# Side-chain swaps in a minibinder against a putative cysteine synthase

The starting design is a helical minibinder of 120 residues, set against helices and loops of a putative cysteine synthase from Sinorhizobium fredii. All structures and changes in binding here are computed, not measured.

Target: MLHTTVTQLIGQTPVMSIDVPGRNATLVLKIEKNNPGGSMKDRMARSMVIAALQDGRLPPGGTIVESSSGNTGTGLALAALEFGLRFIAVVDHHAAPDKIRMMRALGAEIRYVEGDFREDEVAVVERQRLAAQLGAQLPGALFMNQSDNPANPEGYTGLVDELVAQLPDGIDAFVGCVGTGGSMTGISQRLKRNNPAVRTIAVEPAGSIVFGKPGHPYYQSGTGTPAGDEVGKVLDYGCIDEGVQVTDTQAFETARYIARRKGLLVGGSTGGAIYKALEFIGAGKLTGTVVTTVADGGEKYLGTIFDEEWMAKRRLLDPAIAAQLDGWLFGKARAA

Starting binder: SPEERMEQANRYMLMGWFDEALKRLEEVVKENPDHPEALWNIADVYFFDGNDEKAIETFERAIEVDPSNVLYWLFLAWLLHRTGRPEEAEKVLEEALQRFPESERLKEYLERRKEEAEKR

In silico complex, binder last:
């Protein structure tokens, strides 16, 4: 297919399998890092913008506003370029300079919240307040509001339809990360509509409050809900069979392991989802076709997850994780 | 039903499956050639899929069928300007101003165009 726009390149991402010998299971990775913006967020960003233009909330040539310096911001910048919109990304001084440069290269206007923010909870609240204010006050502007926008989860229904076509023998389980809840909700609802027996497992960082555990700091980005923030209103707990936590060490060591063993550079949240999927398979809790997403690529984490000094300074290295993964993935495994 | 087809088309549109969305909307128009919402959505599909020429034609058709929706006029004018047809865009806006003199949407759009022109 010859495409003429960048947003036409969103989706139709490949799948890759990892056999788990002796466990009657196959882990299937949906490679969402292959989207043009580098993450699965391209799907929801396009969906939110199309919905707003279609229903008249956003006029032609208008302005979209969002609180994000990460994957959502990149996706919205791409959608704004394609549909002739302006994009204001509201960020704080904790935003990585390269992420800011990427959004600027894609034409985004950057707005910084004012103040001396030491804690993420305070900065998140102020970013969202400014984004809502700009959306309400600037003529022709709209705050996308990803955590409370039904077009967010709806943007992922195509991912499921792709999976169903790619895996005609069926899908027995989905293990996914939960941030705003958009992808977990959109994917899980659509999977259960196709097959009510499918198991859906949501993975959050240890220290995230999505499933009622005490909050504490964590290094995993793009996932979870930290203390002081609200769980995304788009999250439908009713479509989730189990919520589990994964430590930064487990997530990051798994990302490093997958890079070395499979040549696939995955992000930290993907490492967490893979770790939990393999743990459940290893314990006999999941069998058959178990799907997770490679939400973004490890290329964004070369200065952190894939930097030995960065990991060591934060006491995140644990060689026992690789041995554990070997045990689940390769050890004792003779064809049954 | 036409309502179910429109809903399906909307979901396909959000997924970026524009050919599938268009197919559903064309079924609605086949039954009711003057269905204003279906025509609007067809124009949207062409626009989102980067087919500006067909989007313009379909917006013109949607206005012909239902001239009461100021958003159809604004999208048509904006798209004409974006594709290098500014004289046609100005005619559309002049006509829209006569029909919708009290529209805040139209006033806001015209103000943004003035600001953009002054930056040149």
């Amino acid at each position: 297919m010859l495409h003429t726009t960048v947003t036409q390149l969103i989706g139709q991402t490949p799948v890759m399998s990892i056999d788990v010998p002796g466990r009657n299971a196959t882990l299937v990775l949906k490679i969402e890092k292959n989207n043009p913006g580098g993450s699965m967020k391209d799907r929801m960003a396009r969906s939110m913008v199309i919905a707003a233009l279609q229903d008249g909330r956003l006029p032609p040539g208008g302005t979209i506003v969002e609180s994000s310096s990460g994957n959502t911001g990149t996706g919205l910048a791409l959608a704004a370029l394609e549909f002739g919109l302006r994009f204001i990304a509201v960020v704080d001084h904790h935003a990585a300079p390269d992420k800011i440069r990427m959004m600027r290269a894609l034409g985004a206007e950057i707005r910084y919240v004012e103040g001396d923010f030491r804690e993420d909870e305070v900065a998140v609240v102020e970013r969202q307040r400014l984004a809502a204010q700009l959306g309400a006050q600037l003529p022709g502007a709209l705050f996308m509001n990803q955590s409370d926008n039904p077009a967010n989860p709806e943007g992922y229904t195509g991912l499921v339809d792709e999976l169903v076509a790619q895996l005609p023998d069926g899908i027995d389980a989905f293990v996914g990360c939960v941030g705003t809840g958009g992808s977990m909700t959109g994917i899980s609802q659509r999977l259960k509509r196709n097959n009510p027996a499918v198991r859906t497992i949501a993975v959050e960082p240890a220290g995230s409050i999505v499933f009622g555990k005490p909050g504490h700091p964590y290094y995993q980005s793009g996932t979870g809900t930290p203390a002081g923030d609200e769980v995304g209103k788009v999250l439908d707990y009713g479509c989730i069979d189990e919520g589990v936590q994964v430590t930064d060490t487990q997530a990051f060591e798994t990302a490093r392991y997958i890079a070395r063993r499979k040549g696939l550079l995955v992000g930290g949240s993907t490492g967490g989802a893979i770790y939990k999927a393999l743990e459940f398979i290893g314990a006999g809790k999941l069998t058959g076709t178990v799907v997770t997403t490679v939400a973004d690529g490890g290329e964004k984490y070369l200065g952190t997850i894939f930097d030995e000094e960065w990991m060591a300074k934060r006491r995140l290295l644990d060689p026992a994780i690789a041995a554990q993964l070997d045990g689940w993935l390769f050890g004792k495994a003779r064809a049954a | 039903s036409p309502e179910e087809r429109m809903e399906q088309a909307n979901r396909y549109m959000l997924m970026g499956w524009f050919d599938e969305a268009l197919k559903r909307l064309e079924e609605v128009v086949k039954e009711n050639p003057d269905h204003p919402e279906a025509l609007w959505n067809i124009a949207d599909v062409y626009f989102f899929d980067g087919n500006d020429e067909k989007a313009i034609e379909t917006f013109e058709r949607a206005i012909e069928v239902d001239p009461s929706n100021v958003l159809y006029w604004l999208f048509l004018a904006w798209l004409l300007h974006r594709t290098g047809r500014p004289e046609e865009a100005e005619k559309v806006l002049e006509e829209a101003l006569q029909r919708f003199p009290e529209s805040e949407r139209l006033k806001e759009y015209l103000e943004r165009r003035k600001e953009e022109a002054e930056k040149r």

The binder's first helix lays L14 across target S47, I50, A51 and E154. Its third helix brings F48 against target I50, L53 and F83, while binder N10, W40 and N41 hydrogen-bond to target Q54. Helices 5 and 7 meet the target loop around P60, and helix 7 also reaches target P139 and G140.

## 1. F48Y

Does F48Y reduce the binder's affinity for the target? Yes, predicted affinity falls sharply.

On binder helix 3, F48 nestles against the hydrophobic target residues I50, L53 and F83. With tyrosine, the binder has no reliable placement. The only addition is a hydroxyl, which is probably costly to bury in so greasy a patch. F48 stays.

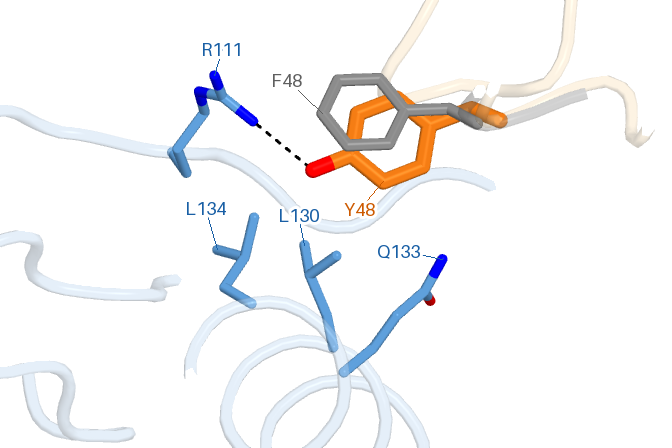
F48Y, with the old binder laid onto the new pose, shows the old side chain in gray, the new in orange and target R111, L130, Q133 and L134 in blue. Throughout, dashed lines are the polar contacts of just the one model drawn; some don't hold up in repeat predictions, and the text doesn't count them.

## 2. W40T+F75L

What is the verdict on W40T+F75L: tighter, looser or the same? Much looser, by prediction.

W40 on binder helix 3 hydrogen-bonds to the backbone of target Q54, and F75 on helix 5 rests on target L53 and P60. Both swaps replace rings with smaller groups, and no convincing complex forms. Lost surface coverage is a plausible cause, though the blame cannot be divided. Neither is kept.

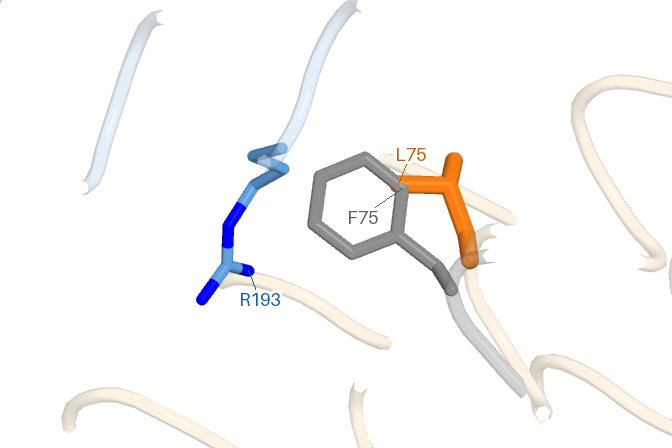
F75L is shown with target R193, the old binder laid onto the new pose.

## 3. F47V+D49K

After F47V+D49K, how well does this binder bind? It is expected to bind far less well.

On binder helix 3, F47 leans on target F83 and D49 hydrogen-bonds to target Q8. Valine removes an aromatic partner, while lysine reverses a charge. Either could matter, and the resulting pose is too uncertain to say which. The starting design stands.

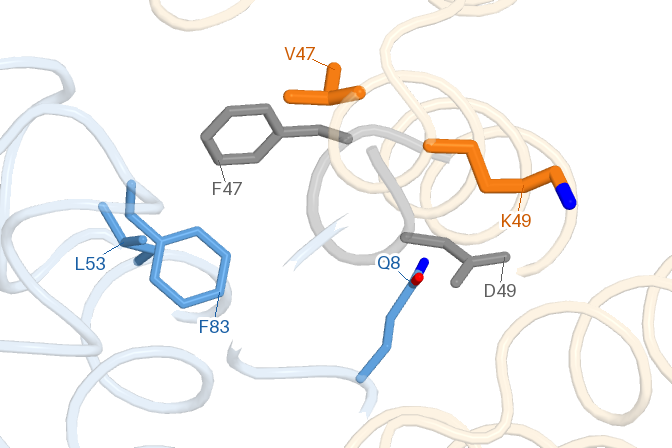
F47V and D49K appear with target Q8, L53 and F83.

## 4. W17R+D49E

Is W17R+D49E an improvement in binding? Yes, a predicted improvement.

In a binder loop, W17 lies against the acidic target D161. Arginine turns that contact into a salt bridge, a more natural match for a carboxylate. Binder position 49 trades its bonds to target Q8 for a backbone hydrogen bond to target T4, and binder F18 now touches Q8. The charge pairing is an appealing explanation, but it is not tested alone. Both swaps enter the best design so far.

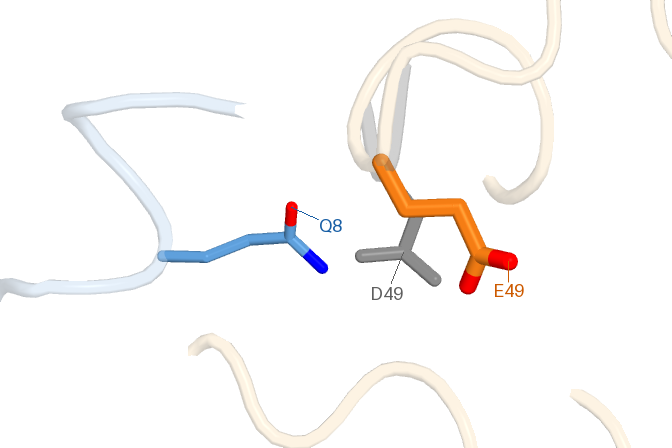
D49E is drawn with target Q8.

## 5. M15V+R17W

Does M15V+R17W lower affinity? Yes, computed affinity drops a long way.

M15 on binder helix 1 covers target T157 and G158, and its backbone hydrogen-bonds to target R46. Valine is shorter and less comfortable in a helix, while tryptophan cannot keep the salt bridge to target D161. The variant finds no dependable position. Since the starting binder docks with W17, suspicion leans toward M15V, without proof. Both are dropped.

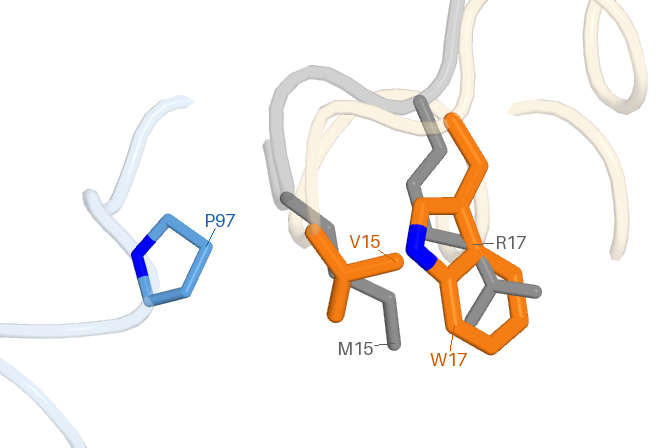
M15V and R17W appear with target P97, the old binder overlaid on the new pose.

## 6. F75L+R82H

Is binding tighter, looser or the same with F75L+R82H? Far looser, as modelled.

Both positions lie on binder helix 5. F75 covers target L53 and P60, and binder R82 hydrogen-bonds to the backbone of target E82. Leucine offers less surface and histidine less reach, which may be why the docking becomes uncertain. F75L is common to this setback and trial 2, though never alone. Neither swap carries forward.

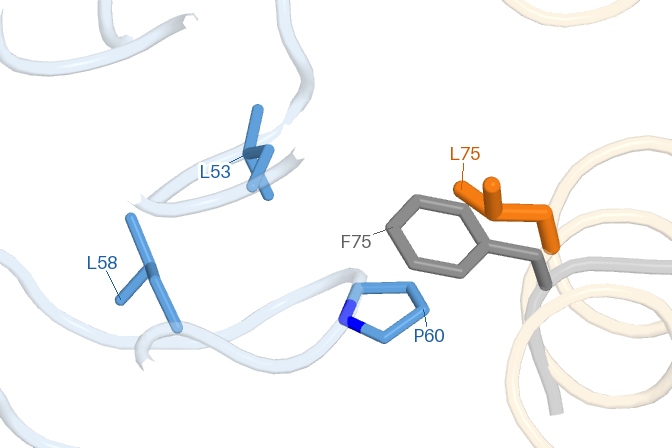
F75L is shown with target L53, L58 and P60.

## 7. N10P+F75V

How well does the binder hold on after N10P+F75V? Far less well, the prediction says.

N10 on binder helix 1 hydrogen-bonds to target Q54. Proline has no polar side chain for that job and tends to disrupt helices, while valine removes the binder ring that meets target L53 and P60. No trustworthy pose emerges, and either swap could be responsible. Both are set aside.

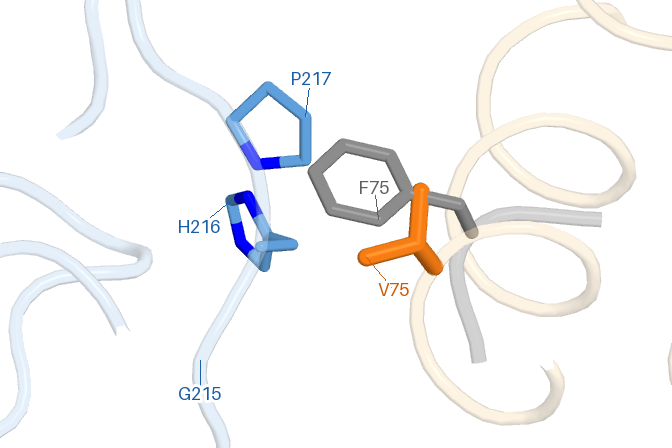
F75V appears with target G215, H216 and P217, the old binder laid onto the new pose.

## 8. N10H

Does N10H improve binding? No, predicted binding is about the same.

Histidine keeps the hydrogen bond from binder helix 1 to target Q54, so one polar group seems simply to stand in for another. Elsewhere, contacts shuffle: binder R11 and L71 meet target E154 and G56, while links to target Q8 and T4 disappear. The best design so far retains N10.

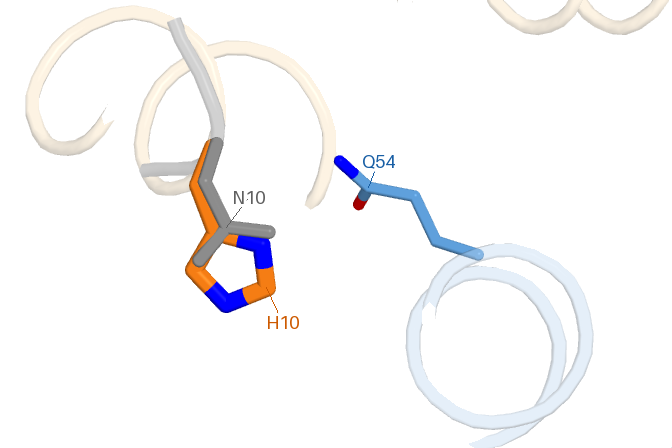
N10H is drawn with target Q54.

## 9. N10Y+W40Y

Does N10Y+W40Y reduce affinity? No, it raises the predicted affinity.

On binder helix 1, Y10 exchanges asparagine's hydrogen bond for ring contact with target A51 and Q54. On helix 3, Y40 loses tryptophan's bond to the target backbone and only grazes target L53 and Q54. Improvement despite lost hydrogen bonds suggests that covering this part of the target is valuable, although neither swap is isolated. Both carry forward.

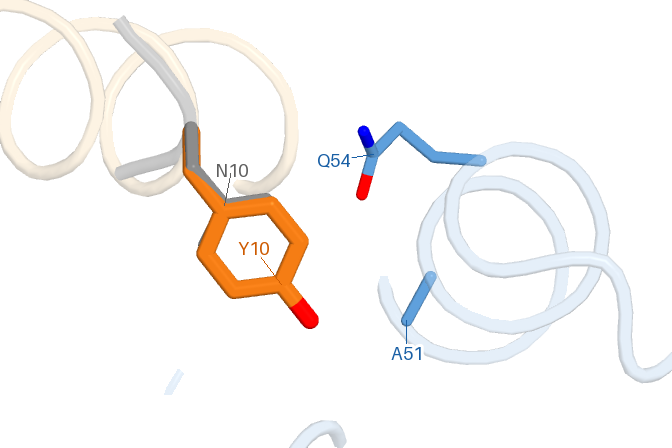
N10Y is shown with target A51 and Q54.

## 10. Y40W+E108D

What is the call on Y40W+E108D: tighter, looser or unchanged? Much looser, as computed.

Binder Y40 has only a light hold on the target, but E108 on helix 7 lies along target P139 and G140 and hydrogen-bonds to the latter's backbone. The variant cannot be placed with confidence. Aspartate keeps the charge but is a carbon shorter, so it may fail to reach. Earlier binders accommodate W40, which points toward E108D without settling the matter. Neither is kept.

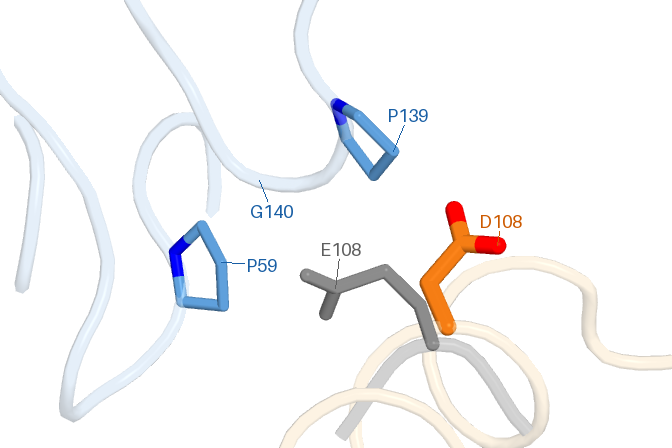
E108D appears with target P59, P139 and G140.

## 11. F75V

After F75V, how well does the design bind? It is predicted to bind far less well.

Where phenylalanine on binder helix 5 spans target L53 and P60, valine merely brushes P60. Binder helix 1 also suffers: Y10, M13 and L14 lose touch with target A51, Q54 and S47, respectively. This swap comes alone, so it suggests that bulk at position 75 helps seat the wider interface. F75 stays.

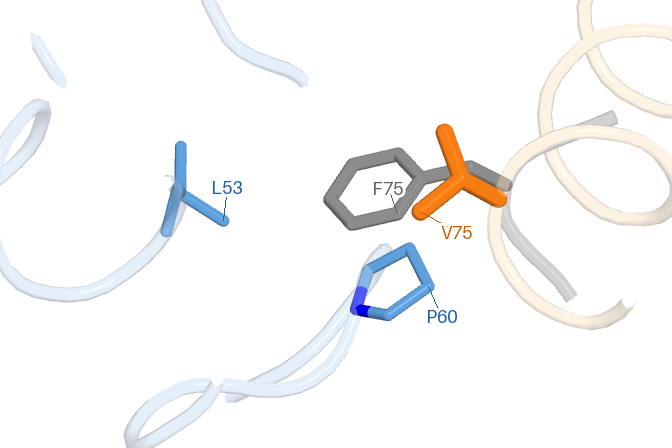
F75V is drawn with target L53 and P60.

## 12. Y40T

Does Y40T represent an improvement? No, it is a regression in modelled binding.

Binder Y40 only skims target L53 and Q54, and threonine makes no lasting contact. Binder D44 gains a hydrogen bond to Q54, but binder Y10 and F75 leave target A51 and L53, and binder R11 nears the similarly positive target R190 and R193. The ring may help set how the binder sits. Y40 is retained.

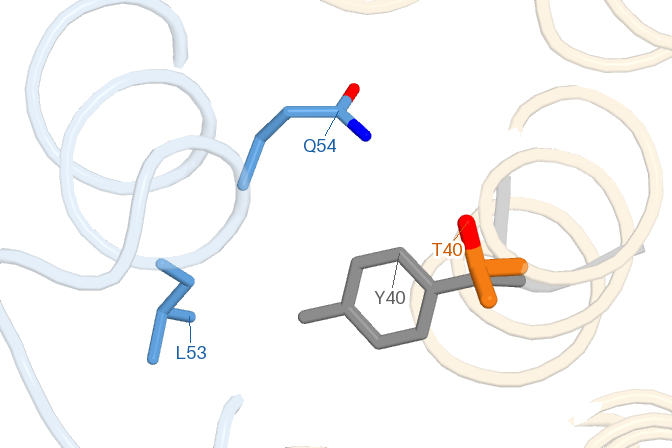
Y40T is shown with target L53 and Q54.

## 13. F75W

Does F75W cost the binder affinity? No, computed affinity rises.

Tryptophan on binder helix 5 meets the same target L53 and P60 with a broader ring, and binder Y40 now settles against target Q54 and hydrogen-bonds to its backbone. A preference for a large, flat surface here would fit valine's poor showing, and that of the pairs containing leucine. W75 joins the best design so far.

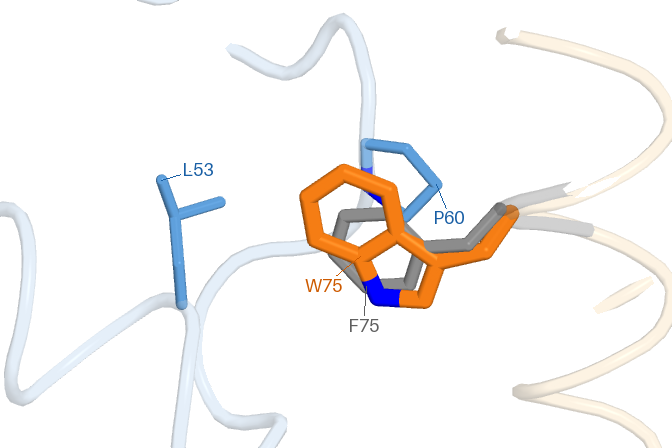
F75W appears with target L53 and P60.

## 14. E49Q

Tighter, looser or the same with E49Q? About the same, by prediction.

By now E49 on binder helix 3 makes only glancing contact with target T4, T5 and Q8. Binder Q49 forms a backbone hydrogen bond to Q8. Elsewhere, binder L74 and R105 gain contacts with target P60 and R57, while binder R82 releases target E82. The negative charge appears dispensable, but with no clear gain, E49 stays.

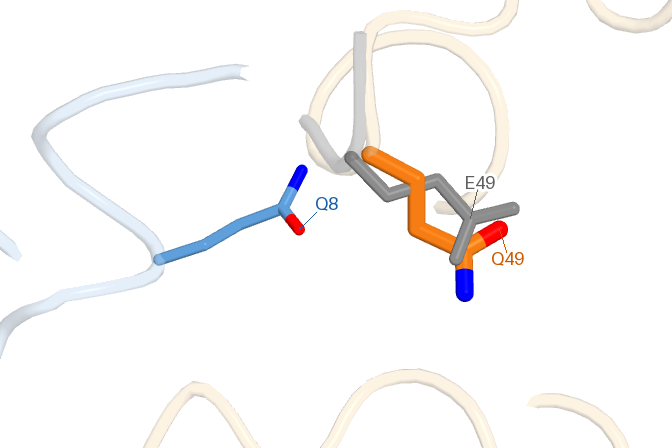
E49Q is drawn with target Q8.

## 15. D44L

How well does the binder bind after D44L? It is expected to bind better than before.

D44 on binder helix 3 hardly reaches target L53 and Q54. Leucine presses against Q54, and binder M13 gains contact with target I50, although binder R82 loses its bond to target E82. A nonpolar side chain probably suits this sheltered spot better than a carboxylate, which is costly to strip of water. L44 is kept.

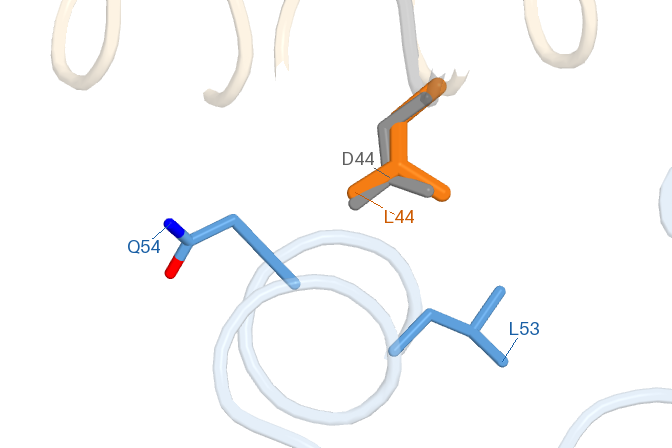
D44L is shown with target L53 and Q54.

## What this target wants

The best design overall comes from trial 15 and carries N10Y+W17R+W40Y+D44L+D49E+F75W. Its predicted binding is far better than the start's, and its interface is modelled with confidence.

Final binder: SPEERMEQAYRYMLMGRFDEALKRLEEVVKENPDHPEALYNIALVYFFEGNDEKAIETFERAIEVDPSNVLYWLWLAWLLHRTGRPEEAEKVLEEALQRFPESERLKEYLERRKEEAEKR

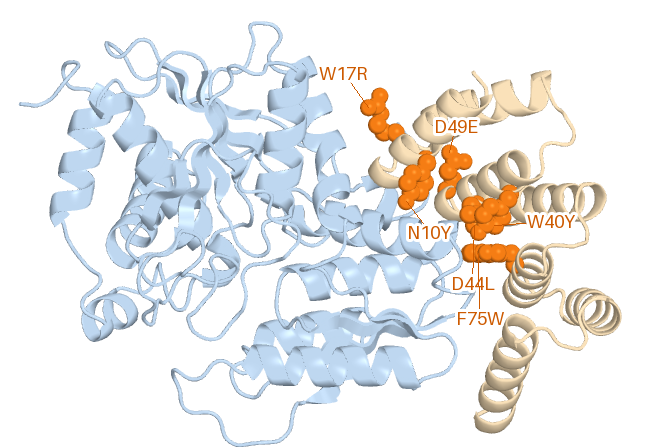
The whole final complex shows the target in pale blue, the binder in pale orange and side chains that differ from the start as orange spheres.

The predictions favor broad nonpolar coverage of target I50, L53, P60 and F83, with phenylalanine at binder position 48 and tryptophan at 75. Around target Q54, they favor binder tyrosines at 10 and 40 and leucine at 44, alongside the hydrogen-bonding N41. Binder L14, M15, F47 and W78 extend the packing, though none is varied alone.

Toward the edges, the favored design pairs binder R17 with target D161 and uses the long binder side chains E108 and R112 to reach the backbones of target loops. Binder position 49 accepts glutamate or glutamine about equally.

In the binder, the predictions argue against a hydroxyl on the ring at 48, a small side chain at 40 or 75, and aspartate at 44. Proline at 10, valine at 15 or 47, lysine at 49, histidine at 82 and aspartate at 108 also deserve caution, although each fares badly only in the company of another swap.